The target was a bacterial Archease domain-containing protein.

Target sequence: MTARPGAGHRSVAHTADLRIEAWAPTRQRCIAEAVHGMVDSFADAQLPSPDTTVECAVAGERDEDLLVGVLDEVIYRMETRGELPVATEVSPTAKGVRVRFRMVDSAAVVSTGSVPKAVSLHELRIAPHADGWSCSVTIDV

Starting nanobody (VHH), numbered sequentially along the chain: QLQLVESGGGLVQAGGSMRLSCAASRNIRFLDMGWHRQAPGKQRELVAKINDRGPIYADSVKGRFTISRDNTKNTVYLQMNSLKVEDTAVYYCAAQGYFSGRTYWGQGTQVTVSS

Computed backbone of the complex, before any changes:
Amino acid sequence: MTARPGAGHRSVAHTADLRIEAWAPTRQRCIAEAVHGMVDSFADAQLPSPDTTVECAVAGERDEDLLVGVLDEVIYRMETRGELPVATEVSPTAKGVRVRFRMVDSAAVVSTGSVPKAVSLHELRIAPHADGWSCSVTIDV
Amino acid sequence: QLQLVESGGGLVQAGGSMRLSCAASRNIRFLDMGWHRQAPGKQRELVAKINDRGPIYADSVKGRFTISRDNTKNTVYLQMNSLKVEDTAVYYCAAQGYFSGRTYWGQGTQVTVSS
């Protein structure tokens, strides 16, 4: 039961798109790691201290719907509010998940990569494995 | 609801320079920002756009115009050098949200280049 350590993420280059691969002991933490992987792909690791908390619900029958819905919410808030999550907590609900984001204003954040525009459904995966969960998602940038 | 207000237009002699500013009413960091122009009797055309990958310019202005942005001030600039009479137009600031598909426009500022 030691194939991969606790939780983590990484970015994988994929032509003009970005691939996020993340893993964690639980589905909810795997989704949270995917959020952090997306943010880390384009933003300096030294983000400001969070100054707001946002909660939202994401409904869906499939785990892939939940992953996409959470990532979509981040992109939506980036576009409409100019804010980024620096911490993400995901909890199960009867209809999907509840997400709590700790947000920072992005005006002074230094970009280190291409900014996410949309979540692609091509080659989307989130699944349990012997030692936890992993996911793979492509982000149009 | 995003409001864009252009400033800096006016009359300038050919060969001169002018700088346009576009003030946004909120954080524009993750929006594609741009300048378009419309000369009398012509269709509105893209002049310059700036996103996270850097600027893109129309061929007719490349090398003469520079777009830039200051996200901490919610402001976009268009530096126009070596102006020509054919640059005479109303210049509009635009913001595009890729996820939402929405475009926001300013009211425009007149630039007149005299020979």

All structures were computed, and each effect reflects a model's rating of the predicted interface rather than a measurement.

The first candidate combined N27M and F30Y in the binder's CDR1. Asn27 had hydrogen-bonded to the target's Asp105 and Gly82 backbone, while Phe30 had rested against target residues Phe42, Met78, Gly82, Leu84, Ser106 and Val115. Computed binding went down sharply, and the starting design remained the baseline. No reliable complex emerged, possibly because methionine lacked the amide's hydrogen bonds or because tyrosine brought a hydroxyl into a largely nonpolar patch.

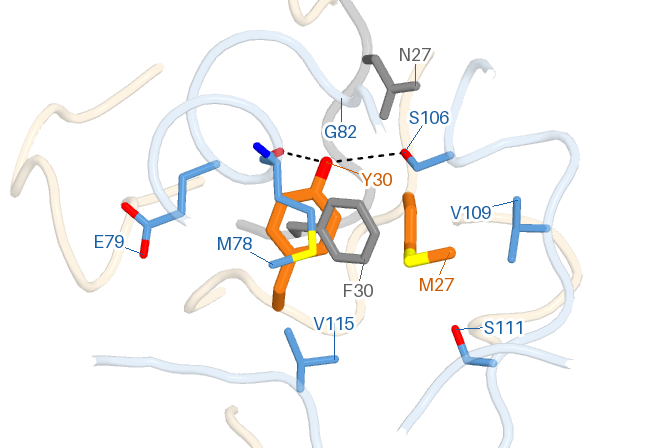
N27M and F30Y, with old side chains in gray, new ones in orange and target residues, including Met78, Gly82 and Val115, in blue. Throughout, dashed lines are the polar contacts of just the one model drawn; the text counts only contacts that most of the models share.

The next candidate paired R29F in CDR1 with R102V in CDR3. Arg29 had donated a hydrogen bond to the backbone of target Val109, whereas Arg102 had no consistent partner. The predicted effect was positive, and both changes entered the baseline. Phe29 lay against the target's Phe42, Ser111 and Val115, and Val102 grazed its Thr80. Binder Phe30 traded contact with target Leu84 for Glu79, and binder Arg26 stopped packing against target Thr80. Added nonpolar contact may have helped, although neither change was tested alone.

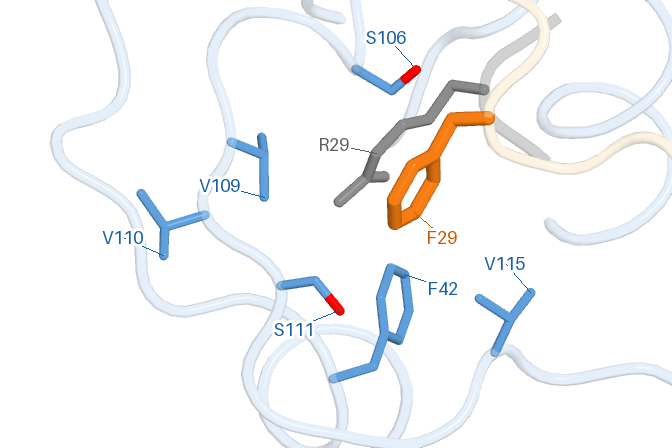
R29F beside target residues Phe42, Val109, Ser111 and Val115.

Y98D replaced a CDR3 tyrosine that had leaned on target Lys117 and hydrogen-bonded through its backbone to target Glu79. This candidate was far inferior to the baseline by the score and could not be placed with confidence. Although aspartate can pair with lysine, it probably could not replace the ring's broad surface, and Glu79 may have repelled it.

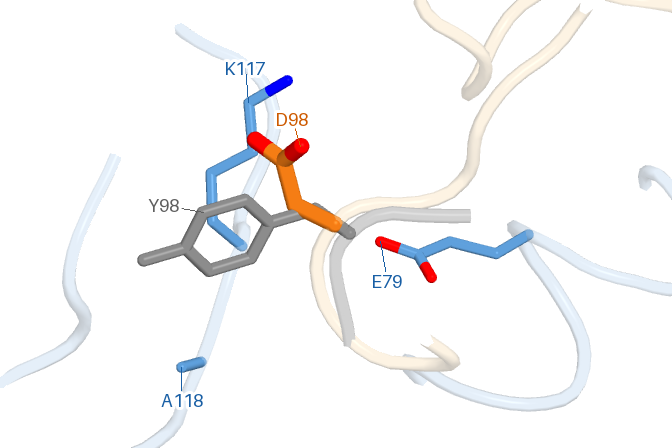
Y98D with the target's Glu79, Lys117 and Ala118.

F30E and Y98W were made together. Binder Phe30 had contacted the target's Phe42, Met78, Glu79, Ser106 and Val115, and binder Tyr98 its Glu79 and Lys117. The pair was predicted to be severely damaging and left the binding mode unresolved. Burying a carboxylate among nonpolar groups was a likely cost, but the effect of the bulkier tryptophan could not be separated from it.

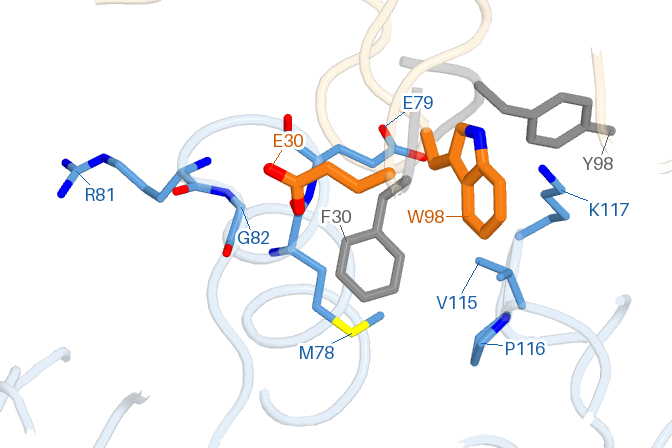
F30E and Y98W overlaid on the baseline pose, near target Met78, Glu79, Val115 and Lys117.

F99M and S100K altered adjacent CDR3 residues. Phe99 had covered Asp72, Ile75 and Tyr76 on a target helix, and Ser100 had also touched Tyr76. Both backbones and the serine hydroxyl had hydrogen-bonded to target Glu79. The predicted effect was strongly negative, with no dependable pose. Losing the ring, the hydroxyl or both may have loosened the loop's fit to the helix.

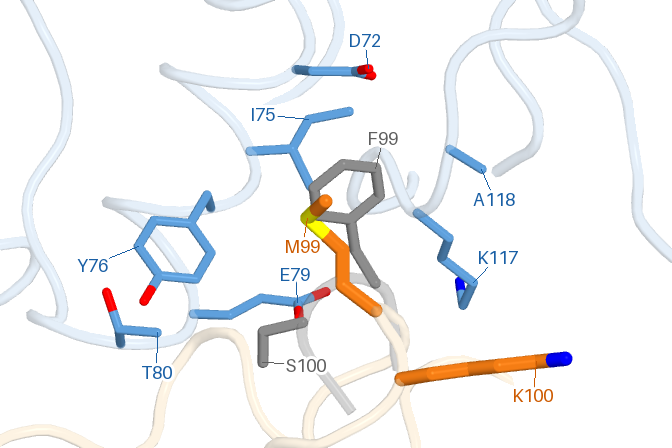
F99M and S100K alongside target Asp72, Ile75, Tyr76 and Glu79.

Another candidate carried F29G and F99L. Binder Phe29 had met the target's Phe42, Ser111 and Val115, and binder Phe99 its Asp72, Ile75 and Tyr76. Computed binding fell far below the baseline, and the arrangement of the chains became uncertain. Glycine removed a side chain and may have made CDR1 too flexible, though this comparison could not apportion the loss.

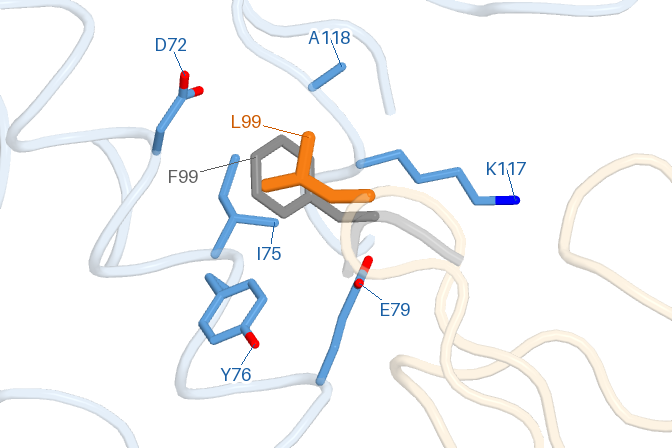
F99L facing target residues Asp72, Ile75 and Tyr76.

R26I was tested with F99Y. In CDR1, Arg26 had hydrogen-bonded to the target backbone at Glu79 and Thr80 and lain against its Arg81, while binder Phe99 had sat on the same helix. By the score, the result was greatly inferior, and no credible complex was obtained. Isoleucine could not reproduce arginine's side-chain hydrogen bonds, and the added hydroxyl might have crowded the helix; either could have been responsible.

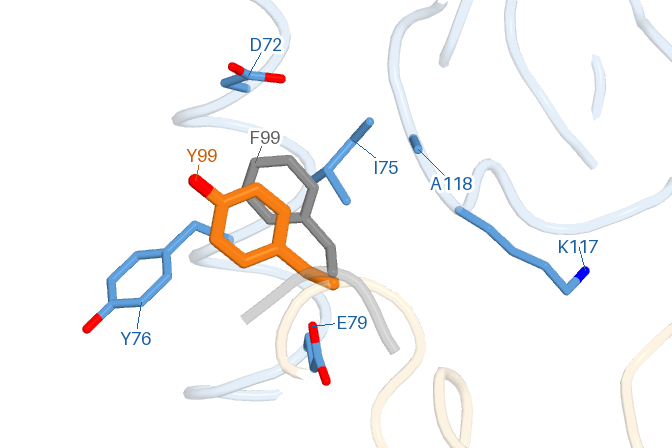
F99Y near the target's Asp72, Ile75, Tyr76 and Glu79.

F29L and D32W both lay in CDR1, where Phe29 had touched target Phe42, Ser111 and Val115 and Asp32 had formed a salt bridge with target Lys117. Computed binding went up, making this candidate the baseline. Leu29 kept only the Val115 contact, and Trp32 had no persistent partner. In CDR2, Asp52 regained packing and a hydrogen bond to the backbone of target Val115, while Arg53 came near the target's similarly charged Lys117. The changed residues' own contacts did not explain the gain, which may have been indirect.

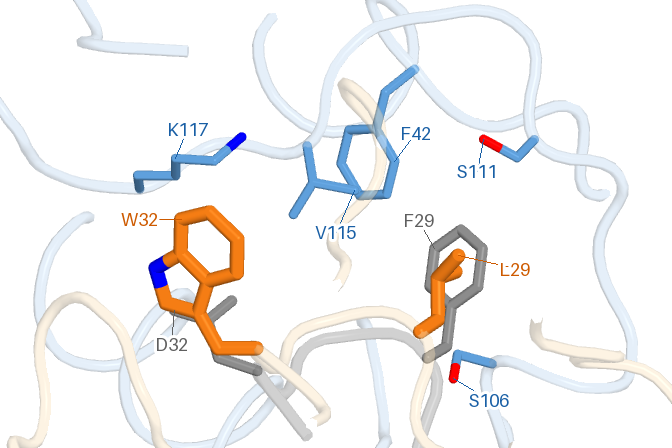
F29L and D32W with target Phe42, Ser111, Val115 and Lys117.

L29R was then combined with F99L. Binder Leu29 had rested on target Val115, and binder Phe99 on target Asp72, Ile75 and Tyr76. The combination was predicted to be highly damaging and gave no trustworthy pose. A charge at position 29 may have suited this background poorly, although the starting design had formed a modelled interface with arginine there.

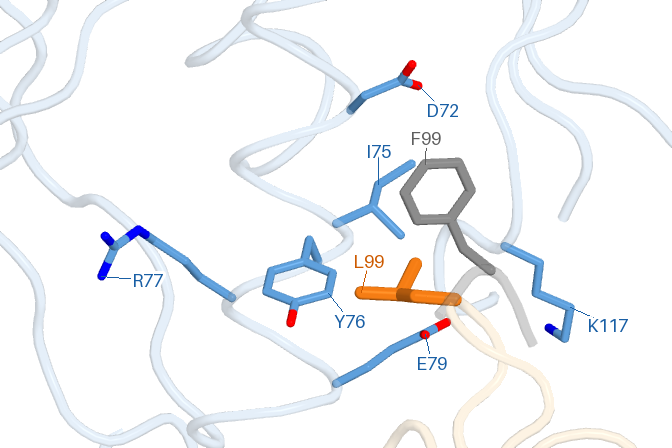
F99L superimposed on the baseline pose, beside target Asp72, Ile75 and Tyr76.

D52P changed a CDR2 residue that had touched target Val115, hydrogen-bonded to its backbone and formed a salt bridge with target Lys117. A large negative effect was predicted, and the binder had no well-defined placement. Proline has neither a charge nor a backbone NH and restricts the chain, so lost polar contacts and a distorted loop were both plausible causes.

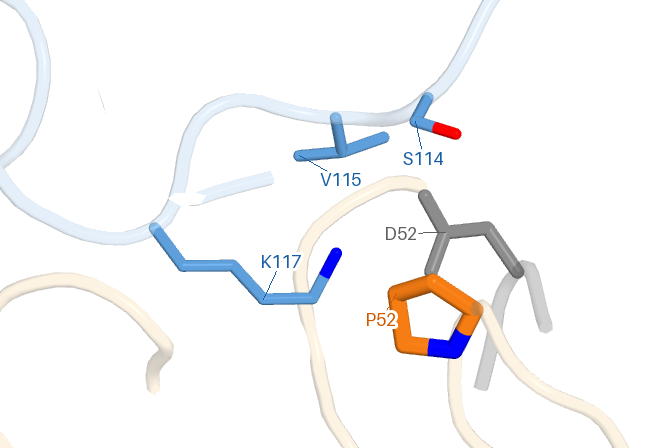
D52P laid onto the baseline pose, with target Ser114, Val115 and Lys117.

Y98I and V102R were introduced in CDR3. Tyr98 had engaged the target's Lys117 and Glu79, whereas Val102 had only brushed its Thr80. Computed binding dropped steeply, and no contacts could be assigned reliably. Branched isoleucine may have been a poor substitute for a flat ring along the lysine, but the return of arginine could also have contributed.

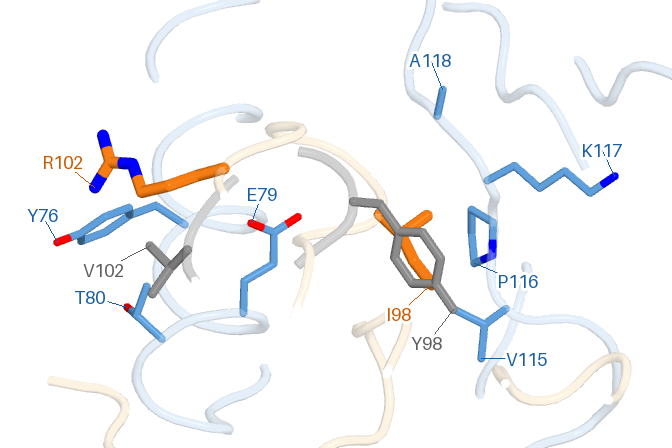
Y98I and V102R near target Glu79, Thr80 and Lys117.

N27K replaced the binder asparagine that had hydrogen-bonded to the target's Asp105, Ser106 and Gly82 backbone. The candidate proved far inferior by the score, without a convincing bound arrangement. Despite the prospect of a salt bridge to Asp105, the site appeared to prefer a short amide able to both donate and accept hydrogen bonds.

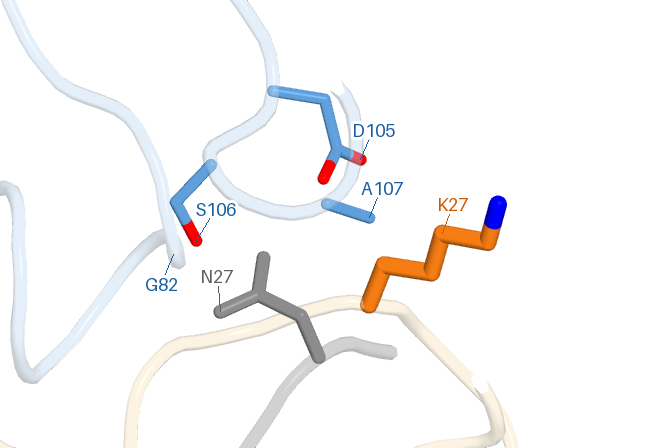
N27K overlaid on the baseline pose, among target Gly82, Asp105, Ser106 and Ala107.

F99L was next made alone, replacing the binder ring that had covered target Asp72, Ile75 and Tyr76. It was predicted to be tolerated, scoring about the same, and the baseline kept Phe99. Leucine preserved those contacts and the backbone hydrogen bond to target Glu79, while binder Arg53 no longer lay close to target Lys117. Aromaticity therefore seemed dispensable here, and the earlier loss with L29R and F99L probably arose from Arg29 or from the pairing.

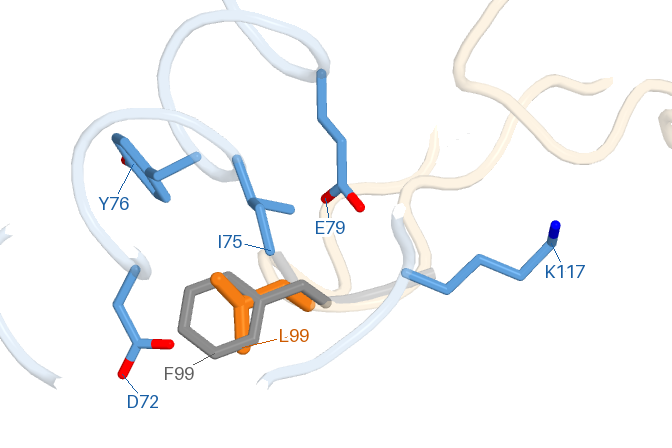
F99L against the target's Asp72, Ile75, Tyr76 and Glu79.

F30V was coupled with Y104L. Binder Phe30 had nestled among target Phe42, Met78, Glu79, Gly82, Ser106 and Val115, while Tyr104 in CDR3 had made only glancing contact with target Thr80. The predicted effect was heavily negative, and the complex was poorly defined. Valine was probably too small to fill the phenylalanine's site, although a role for Y104L could not be excluded.

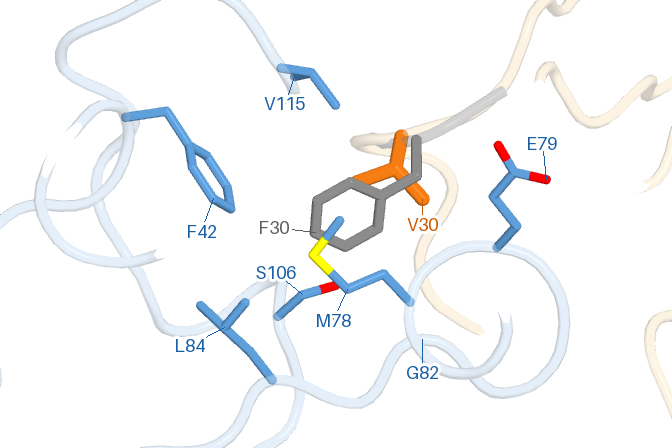
F30V amid target Phe42, Met78, Leu84 and Val115.

L29I exchanged the binder leucine that had touched target Val115 for its isomer. The change was predicted to be advantageous and was carried into the baseline. Ile29 lay against target Ser106 and Ala107 instead. Binder Arg26 gained contact with target Gly82, and binder Asp52 lost its packing against target Val115. Branching closer to the backbone may have helped CDR1 settle against this surface.

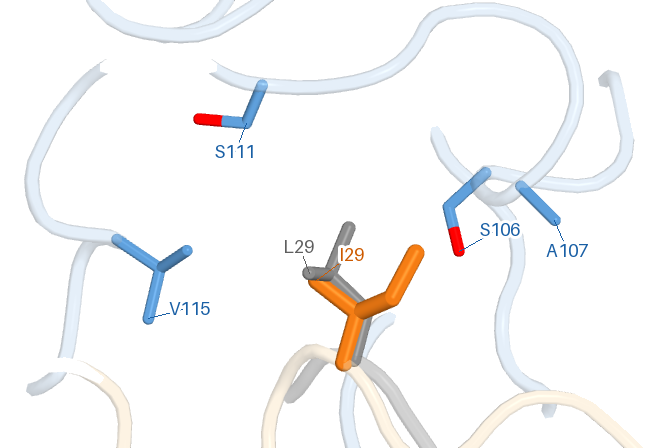
L29I with target residues Ser106, Ala107, Ser111 and Val115.

N27I and V102L followed. Binder Asn27 had hydrogen-bonded to target Gly82, Asp105 and Ser106 and touched Ala107, while binder Val102 had skimmed target Thr80. Computed binding went down substantially, and no pose was well supported. As with methionine and lysine at position 27, loss of the amide's hydrogen bonds was a likely cause, though V102L was not assessed separately.

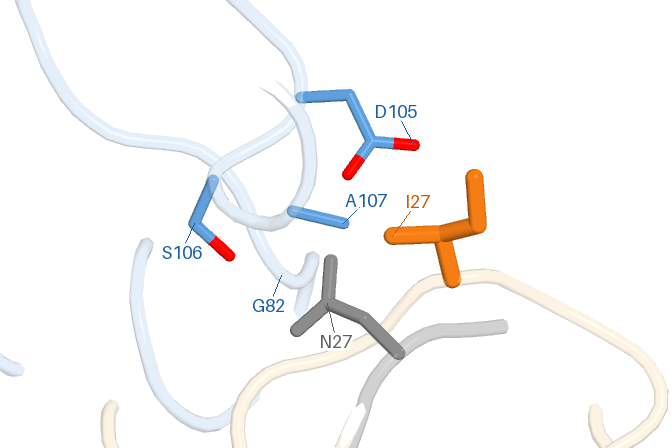
N27I placed on the baseline pose, beside target Gly82, Asp105, Ser106 and Ala107.

I29A and F99S shortened two binder side chains, which had contacted the target's Ser106 and Ala107 and its Asp72, Ile75 and Tyr76, respectively. The score placed this candidate far below the baseline. Ala29 scarcely reached target Val115, and Ser99 kept only its backbone hydrogen bond to target Glu79. Among other shifts, binder Asn27 lost its hydrogen bonds to target Gly82 and Asp105 and gained one to the Ser106 backbone. Reduced nonpolar packing in either loop, or both, probably accounted for the decline.

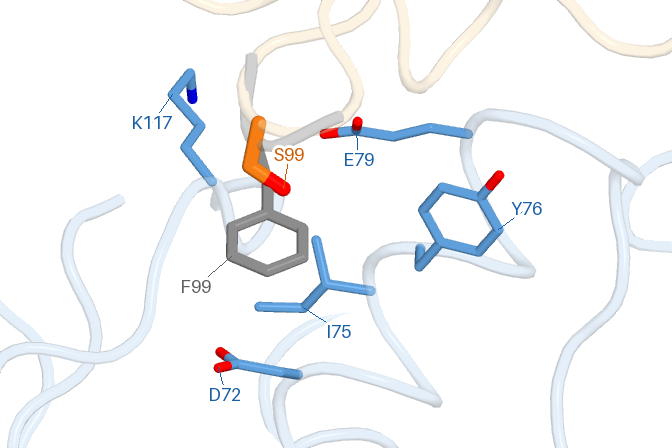
F99S opposite target Asp72, Ile75, Tyr76 and Glu79.

Y98L was paired with V102R. Binder Tyr98 had lain along target Lys117 with its backbone bonded to target Glu79, and binder Val102 had lightly touched target Thr80. The pair was predicted to be very damaging and yielded no reliable structure of the complex. This was consistent with a preference for tyrosine at position 98, although Arg102 again confounded the comparison.

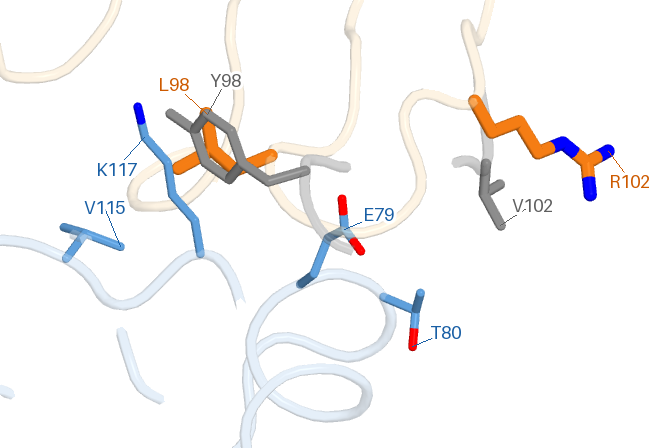
Y98L and V102R with target Glu79, Thr80, Val115 and Lys117.

The best design overall was the baseline established by L29I, which differed from the start by R29I, D32W and R102V. It was far superior to the start by the score, and its interface was predicted with confidence.

Final sequence: QLQLVESGGGLVQAGGSMRLSCAASRNIIFLWMGWHRQAPGKQRELVAKINDRGPIYADSVKGRFTISRDNTKNTVYLQMNSLKVEDTAVYYCAAQGYFSGVTYWGQGTQVTVSS

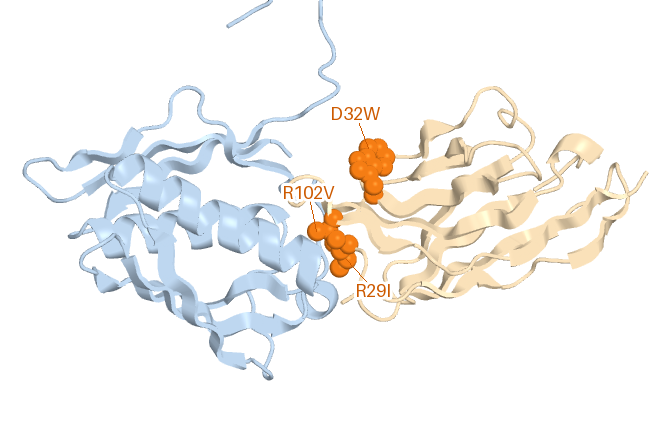
The final complex, with the target in pale blue, the binder in pale orange and the side chains differing from the start as orange spheres.

In CDR1, the predictions favored Asn27 for hydrogen bonding to target Gly82, Asp105 and Ser106, and Phe30 for filling the target patch around Phe42, Met78 and Val115. They preferred a sizeable nonpolar residue at position 29, with isoleucine ahead of leucine, and retained Arg26 against the target backbone at Glu79 and Thr80. In CDR2, they favored Asp52 beside target Val115 and Lys117. In CDR3, they favored Tyr98 along that lysine, phenylalanine or leucine at position 99 over target Ile75 and Tyr76, and a loop whose backbone and Ser100 hydroxyl could hydrogen-bond to target Glu79. Binder Trp32 and Val102 accompanied gains but made little contact, and their individual value was unresolved.

The clearest changes to avoid were N27K, D52P and Y98D, each strongly damaging to predicted binding on its own. Paired changes also argued, less directly, against nonpolar residues at position 27, replacement of Phe30 or Tyr98, and very small side chains at positions 29 and 99.